The target is an antitoxin SocA-like Panacea domain-containing protein from Flavobacterium.

Target sequence: MAQSAIFLSGEILKRAKEQNIEISNMSLQKLLFIANGLYLAKNGVPLIQEPIEVWPYGPVIKSVYQEFKTYGNAAIKQIPLSYSMNQHKELDKNADDVVEFALEVAKNLNAIQLSNWTHLPESPWTEAKRNNEKEISNDLMINYFKKFVNTPIKE

Starting minibinder: MSIEFVKLFKEQLFAVFNNAVEQVKKSKAGNKGETVKIIKSLIKKVSEVPDVDTKENYAKLLKYVAGFKKAMAKYYKAQ

Co-folded model of the target and the binder:
Amino acid sequence: MAQSAIFLSGEILKRAKEQNIEISNMSLQKLLFIANGLYLAKNGVPLIQEPIEVWPYGPVIKSVYQEFKTYGNAAIKQIPLSYSMNQHKELDKNADDVVEFALEVAKNLNAIQLSNWTHLPESPWTEAKRNNEKEISNDLMINYFKKFVNTPIKE
Amino acid sequence: MSIEFVKLFKEQLFAVFNNAVEQVKKSKAGNKGETVKIIKSLIKKVSEVPDVDTKENYAKLLKYVAGFKKAMAKYYKAQ
């Protein structure tokens, strides 16, 4: 079942805090993009309920951006209240795996470096932008991310 | 879910390192030739790591990220 982006953000931020990983709003956007793409490639359905939009600096989920915009470029300090109210939800195994993978990426690459990667010519963000689309389709995400999962959904 | 971490991480590092080469080449800094040479060496080393998820391959990639960060820190300090 697809999750709200705010809930997944809370899960990522909670685990990041436990591991002393600092995450900014812009990094979080890229991590959600990665997690959703890998999940889509494996399962054929999205992890995230909300659309991922094409913004100049990369893929953005508007609700997540608005939730954390007051931090600017600084590390997010507070886990959202809406996550705290729903934290009893358990993630399925694939969702848990992609969240942990996103955290490993965050340990090694910052938001600017991830932006370099999301702007590659073959990336889903670049393809959607080239086609003048406001949102990155699930099909573009599956097409790109399937090479990074074992036993991807077949198209 | 089995994620091909090394394969994805290598693609991310290629993007990061190639972008850095292009940005350094455009600068007027006196140390740009040295910096580009170091980063291109790291790109070659990343390419030589197999796309197989082993602790050894992951550790090699982390070593090259550290080398990249060191090269960029030296480059910015000299600016």

All structures here are predictions, and every effect on binding is computed from them rather than measured.

What does p.Ala15Trp do where the binder's first helix rests a small alanine against the target's Trp117 and Leu120? The variant scores far below the starting design. Tryptophan adds contacts with target Asn116 and Pro121, including a hydrogen bond to the Asn116 backbone, but its bulk probably keeps the helix from seating comfortably.

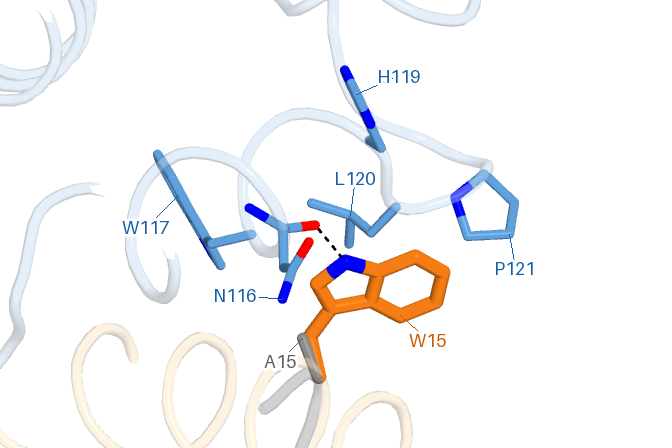
The p.Ala15Trp site, with the old side chain in gray, the new one in orange and target residues, including Asn116, Trp117 and Leu120, in blue. Dashes in these pictures mark polar contacts in a single prediction; the text follows the consensus of the predictions, so the two can differ.

How does p.Glu4Asp fare in the binder's opening loop, where glutamate lies against target Phe148 and shares a backbone hydrogen bond with it? It scores above the start and becomes the best design so far. Aspartate keeps both interactions, while binder Met1 loses a hydrogen bond to target Asn94. These contacts do not explain the gain.

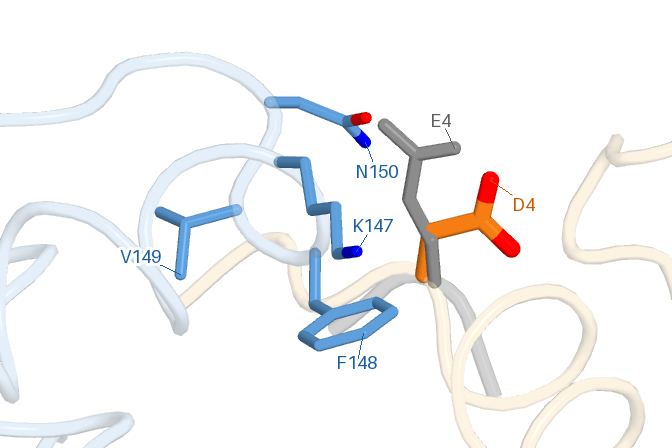
The p.Glu4Asp substitution beside target Lys147, Phe148, Val149 and Asn150.

What if p.Ala15Gly removes the methyl group that meets target Trp117 and Leu120? The result is level with the best design so far, and alanine stays. Glycine only grazes Leu120, which suggests that the methyl group contributes little.

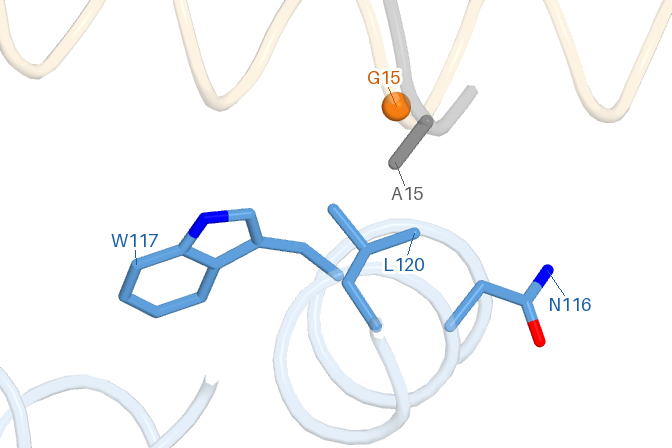
The p.Ala15Gly substitution near target Asn116, Trp117 and Leu120.

Binder Gln12 sits against target Leu109 and Trp117, so what comes of p.Gln12Trp? This trial scores far below the best design so far. The prediction finds no reliable placement for the binder, so no new contacts can be read from it. The double ring may simply be too large for the site.

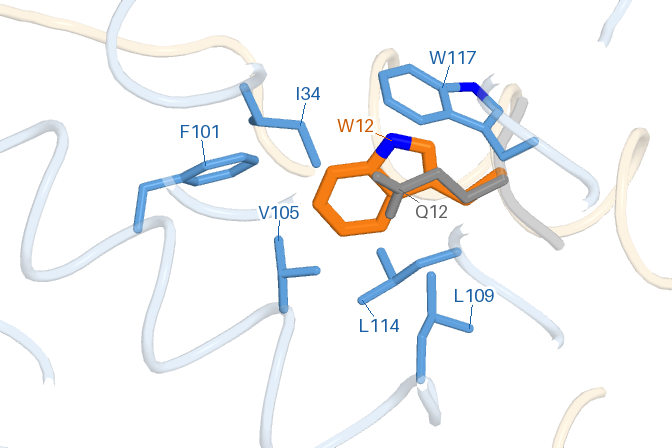
The p.Gln12Trp substitution among target Phe101, Val105, Leu109 and Trp117.

What happens when p.Leu8Lys puts a charge where leucine touches target Trp117 and Phe148? The design scores far below the best so far. The binder shifts, and lysine lies against target Lys147 and Phe148, away from Trp117. A likely cause is the cost of burying a charge on a hydrophobic surface.

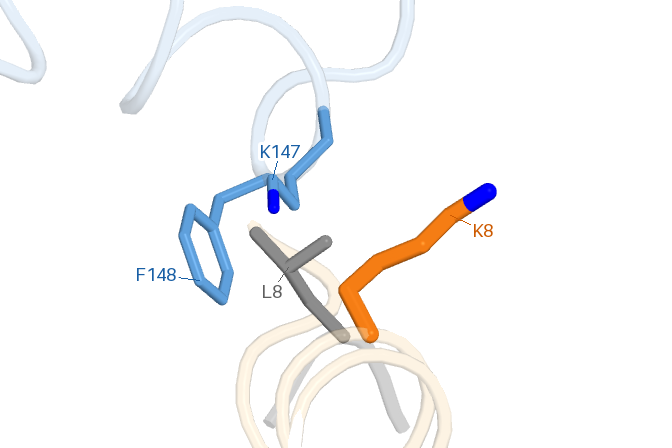
The p.Leu8Lys substitution by target Lys147 and Phe148, with the old binder laid onto the new pose.

Binder Met1 touches target Leu38, Lys42, Asn94, Asp97, Val98 and Val149, with a backbone hydrogen bond to Asp97. How does p.Met1Asp compare? It scores far above the best design so far and is carried forward with Asp4. Asp1 makes a backbone hydrogen bond to target Lys42 and touches Val149 and Pro152, while binder Phe5 gains target Leu38 and Asp97. The acid may suit the nearby lysine, and removing methionine may free room for Phe5.

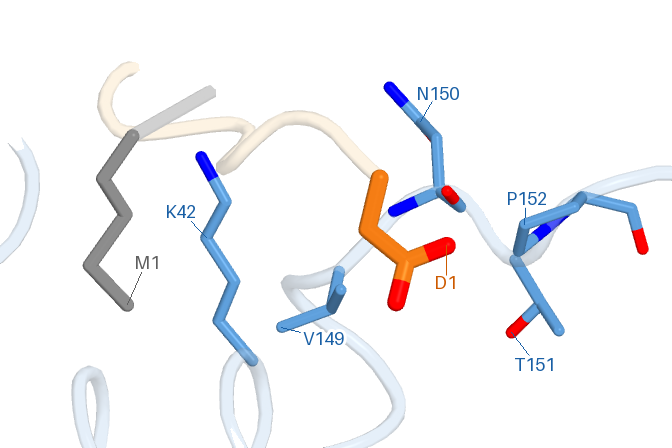
The p.Met1Asp substitution by target Lys42, Val149 and Pro152, with the old binder laid onto the new pose.

What about p.Gln12Asn + p.Asn19Ser, which shortens a glutamine now touching target Val105 and Trp117 and an asparagine touching target Asn116? Together they score far below the best design so far. Asn12 meets target Leu109 and Trp117, and Ser19 hydrogen-bonds to Asn116. Nothing there accounts for the drop, and neither substitution can be singled out.

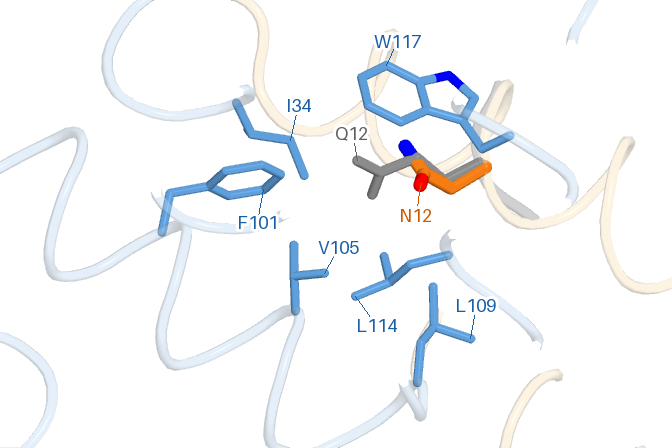
The p.Gln12Asn substitution among target Phe101, Val105, Leu109 and Trp117.

Does p.Lys74Asp matter, reversing a charge on the binder's third helix that has no stable contact with the target? The score is essentially unchanged, and the substitution is set aside. Aspartate finds no lasting partner either, which probably explains the tie.

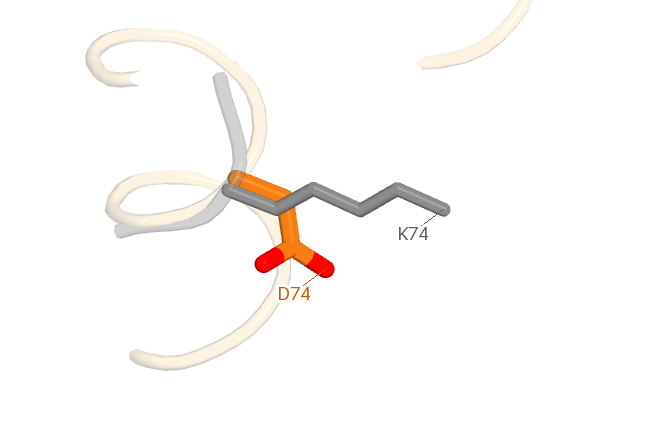
The p.Lys74Asp substitution, with no target residue close enough to draw.

How does p.Phe5Ile fare where the binder's ring lies across target Leu38, Asp97, Val98 and Phe101? It scores far below the best design so far. Of those partners, isoleucine keeps only Phe101. A shorter, branched side chain apparently cannot span the patch that the flat ring covers.

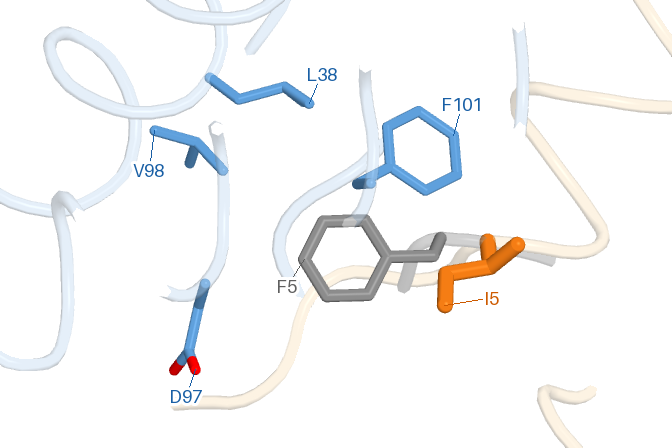
The p.Phe5Ile substitution facing target Leu38, Asp97, Val98 and Phe101.

Binder Leu8 now nestles among target Leu38, Phe101, Trp117 and Phe148. What does p.Leu8Met do there? The variant scores below the best design so far, although methionine keeps those partners and also reaches target Ile34 and Phe145. Leucine's compact shape may fit better than a longer, more flexible chain, even one that touches more.

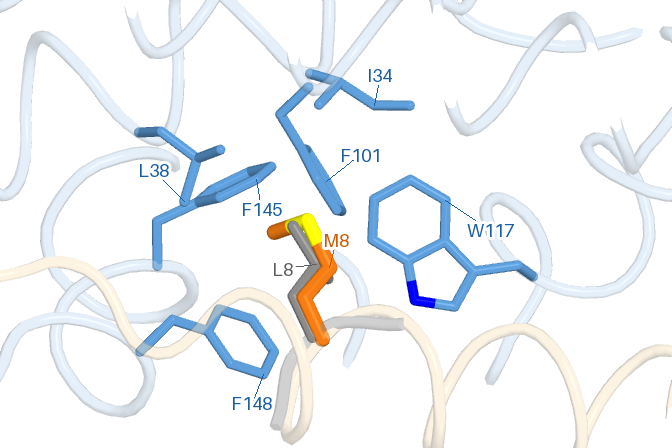
The p.Leu8Met substitution among target Ile34, Leu38, Phe101, Trp117, Phe145 and Phe148.

What follows from p.Lys77Ala, which trims another third-helix lysine with no regular target partner? It scores on a par with the best design so far and is not kept. Alanine also stays out of the interface, so the position seems to matter little.

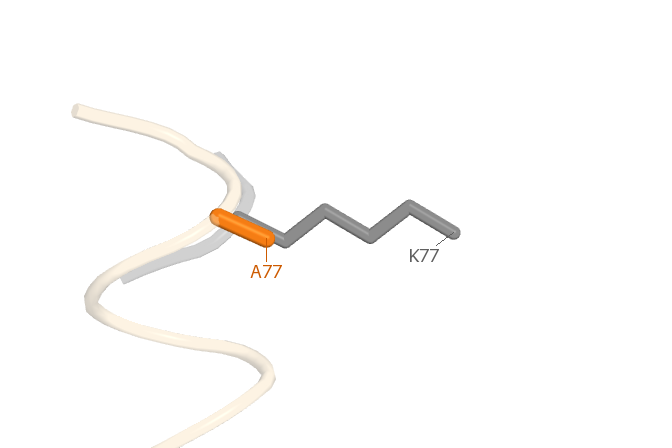
The p.Lys77Ala substitution, with no target residue near enough to show.

Binder Tyr58 leans on target Phe101 and Glu104, while binder Lys74 stays clear of the interface. How does p.Tyr58Met + p.Lys74Asp turn out? The pair scores above the best design so far, and both are carried forward. Met58 keeps Phe101, binder Leu62 now meets Glu104, and Asp74 remains unengaged. Since p.Lys74Asp alone is neutral, methionine is the likelier contributor, perhaps by letting the third helix settle more snugly.

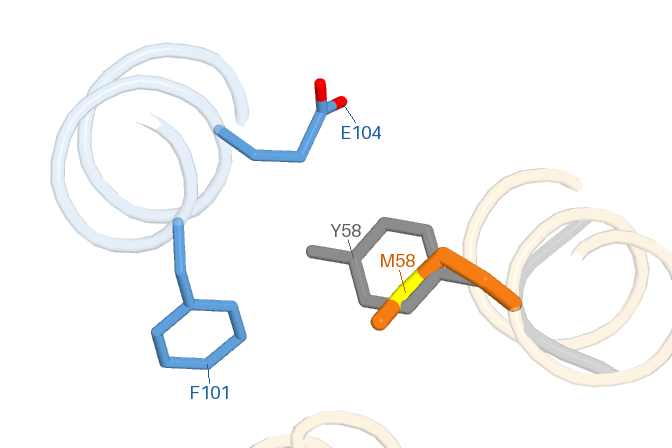
The p.Tyr58Met substitution beside target Phe101 and Glu104.

What does p.Asp4Asn + p.Gln12Leu change, given that aspartate bonds through its backbone to target Phe148 and glutamine touches target Trp117? The score hardly moves, and neither is kept. Asn4 holds the bond and rests on Phe148. Leu12 adds target Val105 and Leu109, but binder Leu8 loses Trp117 and binder Leu13 loses Leu109, so gains and losses may cancel.

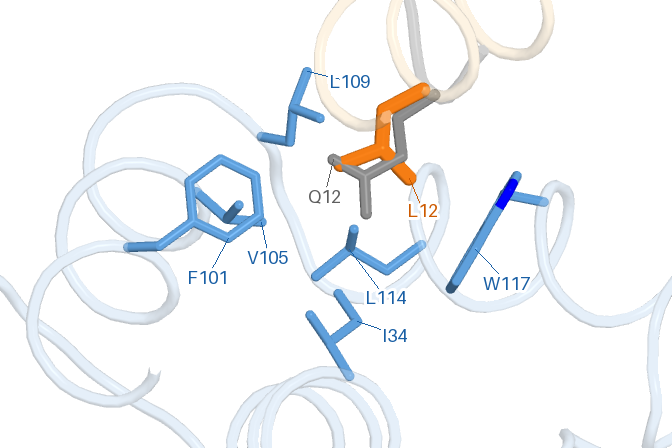
The p.Gln12Leu substitution among target Phe101, Val105, Leu109 and Trp117.

And p.Leu62Asn, which puts an amide where leucine touches target Glu104? It roughly ties with the best design so far, and leucine stays. Asparagine hydrogen-bonds to target Glu104 and Asn108, but those bonds may only repay the ones it gives up with water.

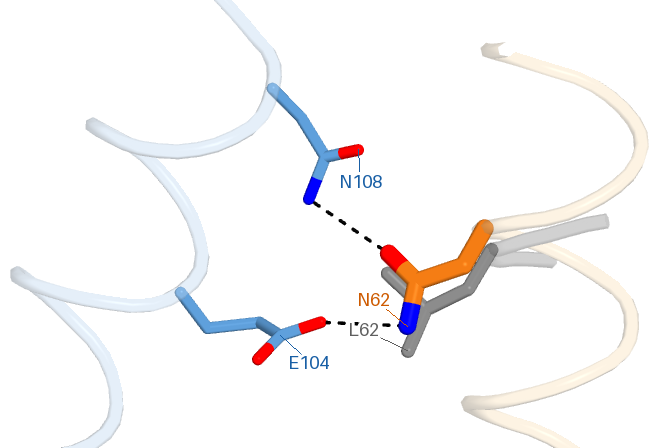
The p.Leu62Asn substitution beside target Glu104 and Asn108.

What is the effect of p.Leu8Pro, replacing the leucine that contacts target Leu38, Phe101, Trp117 and Phe148? This variant scores far below the best design so far. The binder takes a different pose, with proline against target Lys147 and Phe148. Proline lacks leucine's reach and has no backbone amide hydrogen, so it probably both underfills the pocket and disturbs the helix.

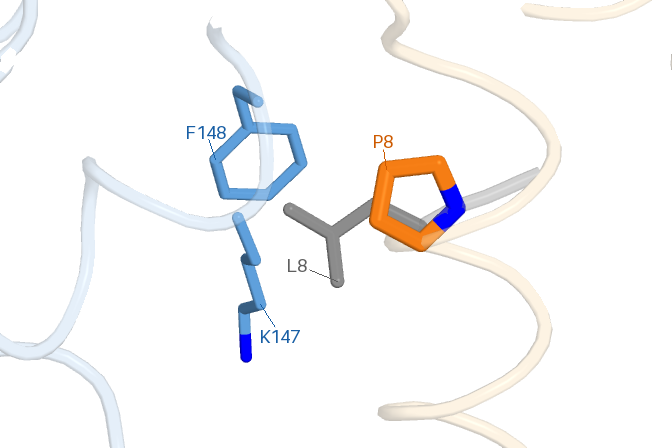
The p.Leu8Pro substitution by target Lys147 and Phe148, with the old binder laid onto the new pose.

How does p.Ala15Thr fare where alanine now meets target Asn116, Trp117 and Leu120? It scores about the same as the best design so far and is not adopted. Threonine keeps Trp117 and Leu120 but not Asn116. Taken with glycine and tryptophan, this suggests a site that accepts various small residues but has a size limit.

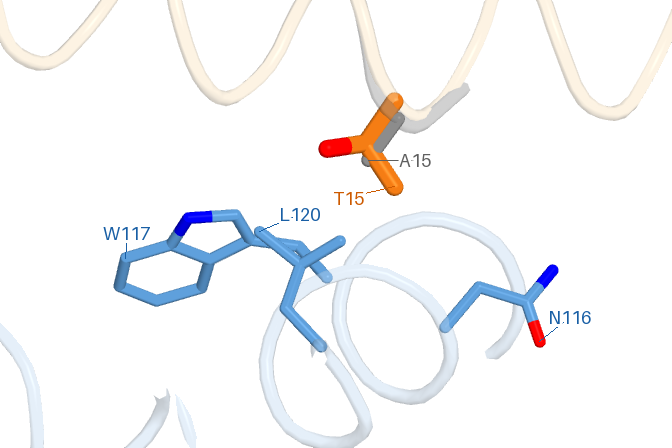
The p.Ala15Thr substitution near target Asn116, Trp117 and Leu120.

What about p.Asp4Asn + p.Phe14Leu, which alters the backbone partner of target Phe148 and a binder phenylalanine with no consistent target contact? The pair scores level with the best design so far, which stays in place. Asn4 keeps the bond and touches Phe148, while Leu14 remains outside the interface. A bond made by the backbone plausibly has little need of aspartate's charge.

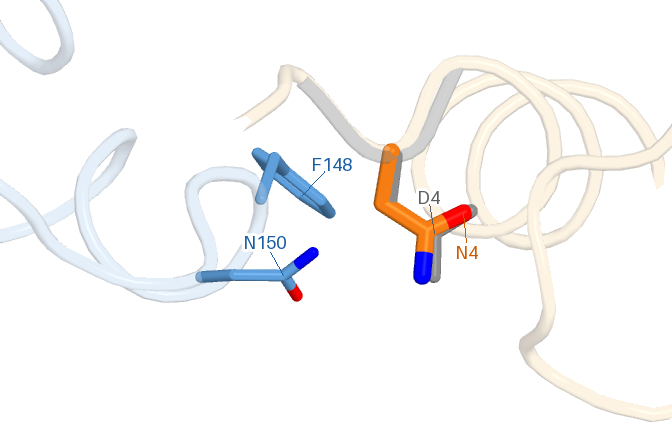
The p.Asp4Asn substitution beside target Phe148 and Asn150.

The best design overall carries p.Met1Asp + p.Glu4Asp + p.Tyr58Met + p.Lys74Asp. It scores far above the start, and its interface is predicted with confidence.

Its sequence: DSIDFVKLFKEQLFAVFNNAVEQVKKSKAGNKGETVKIIKSLIKKVSEVPDVDTKENMAKLLKYVAGFKKAMADYYKAQ

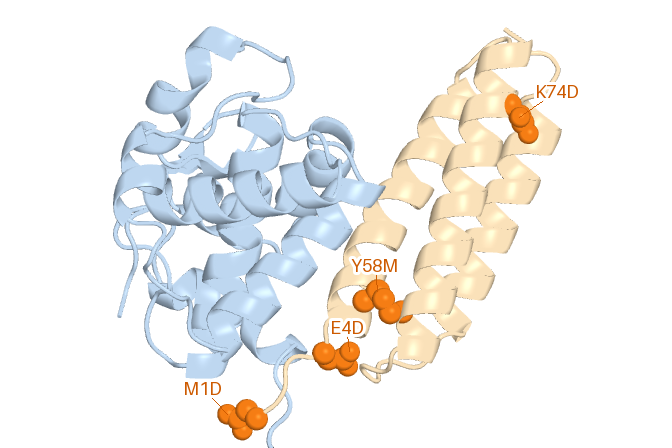
The whole complex, with the target in pale blue, the binder in pale orange and the side chains that differ from the start as orange spheres.

For this target, the predictions favor a helix that lays hydrophobic side chains across the target's Leu38, Phe101, Leu109, Trp117 and Phe148. On the binder, that means an aromatic ring at position 5 and leucine at 8, supported by Phe9, Leu13 and Val16, which are not varied here. At the edge, binder Glu11 forms a salt bridge with target Lys147 and a hydrogen bond with target Tyr144.

The binder's opening loop pairs its backbone with target Phe148 and Asn150, and it scores best with aspartate at 1 and a short polar residue at 4. On the third helix, methionine appears preferable to tyrosine at 58, while 62, 74 and 77 tolerate the substitutions tried. The predictions also favor a small residue at 15 and glutamine, or possibly leucine, at 12. They argue against tryptophan at 12 or 15, isoleucine at 5, lysine or proline at 8, and shortening 12 and 19 together.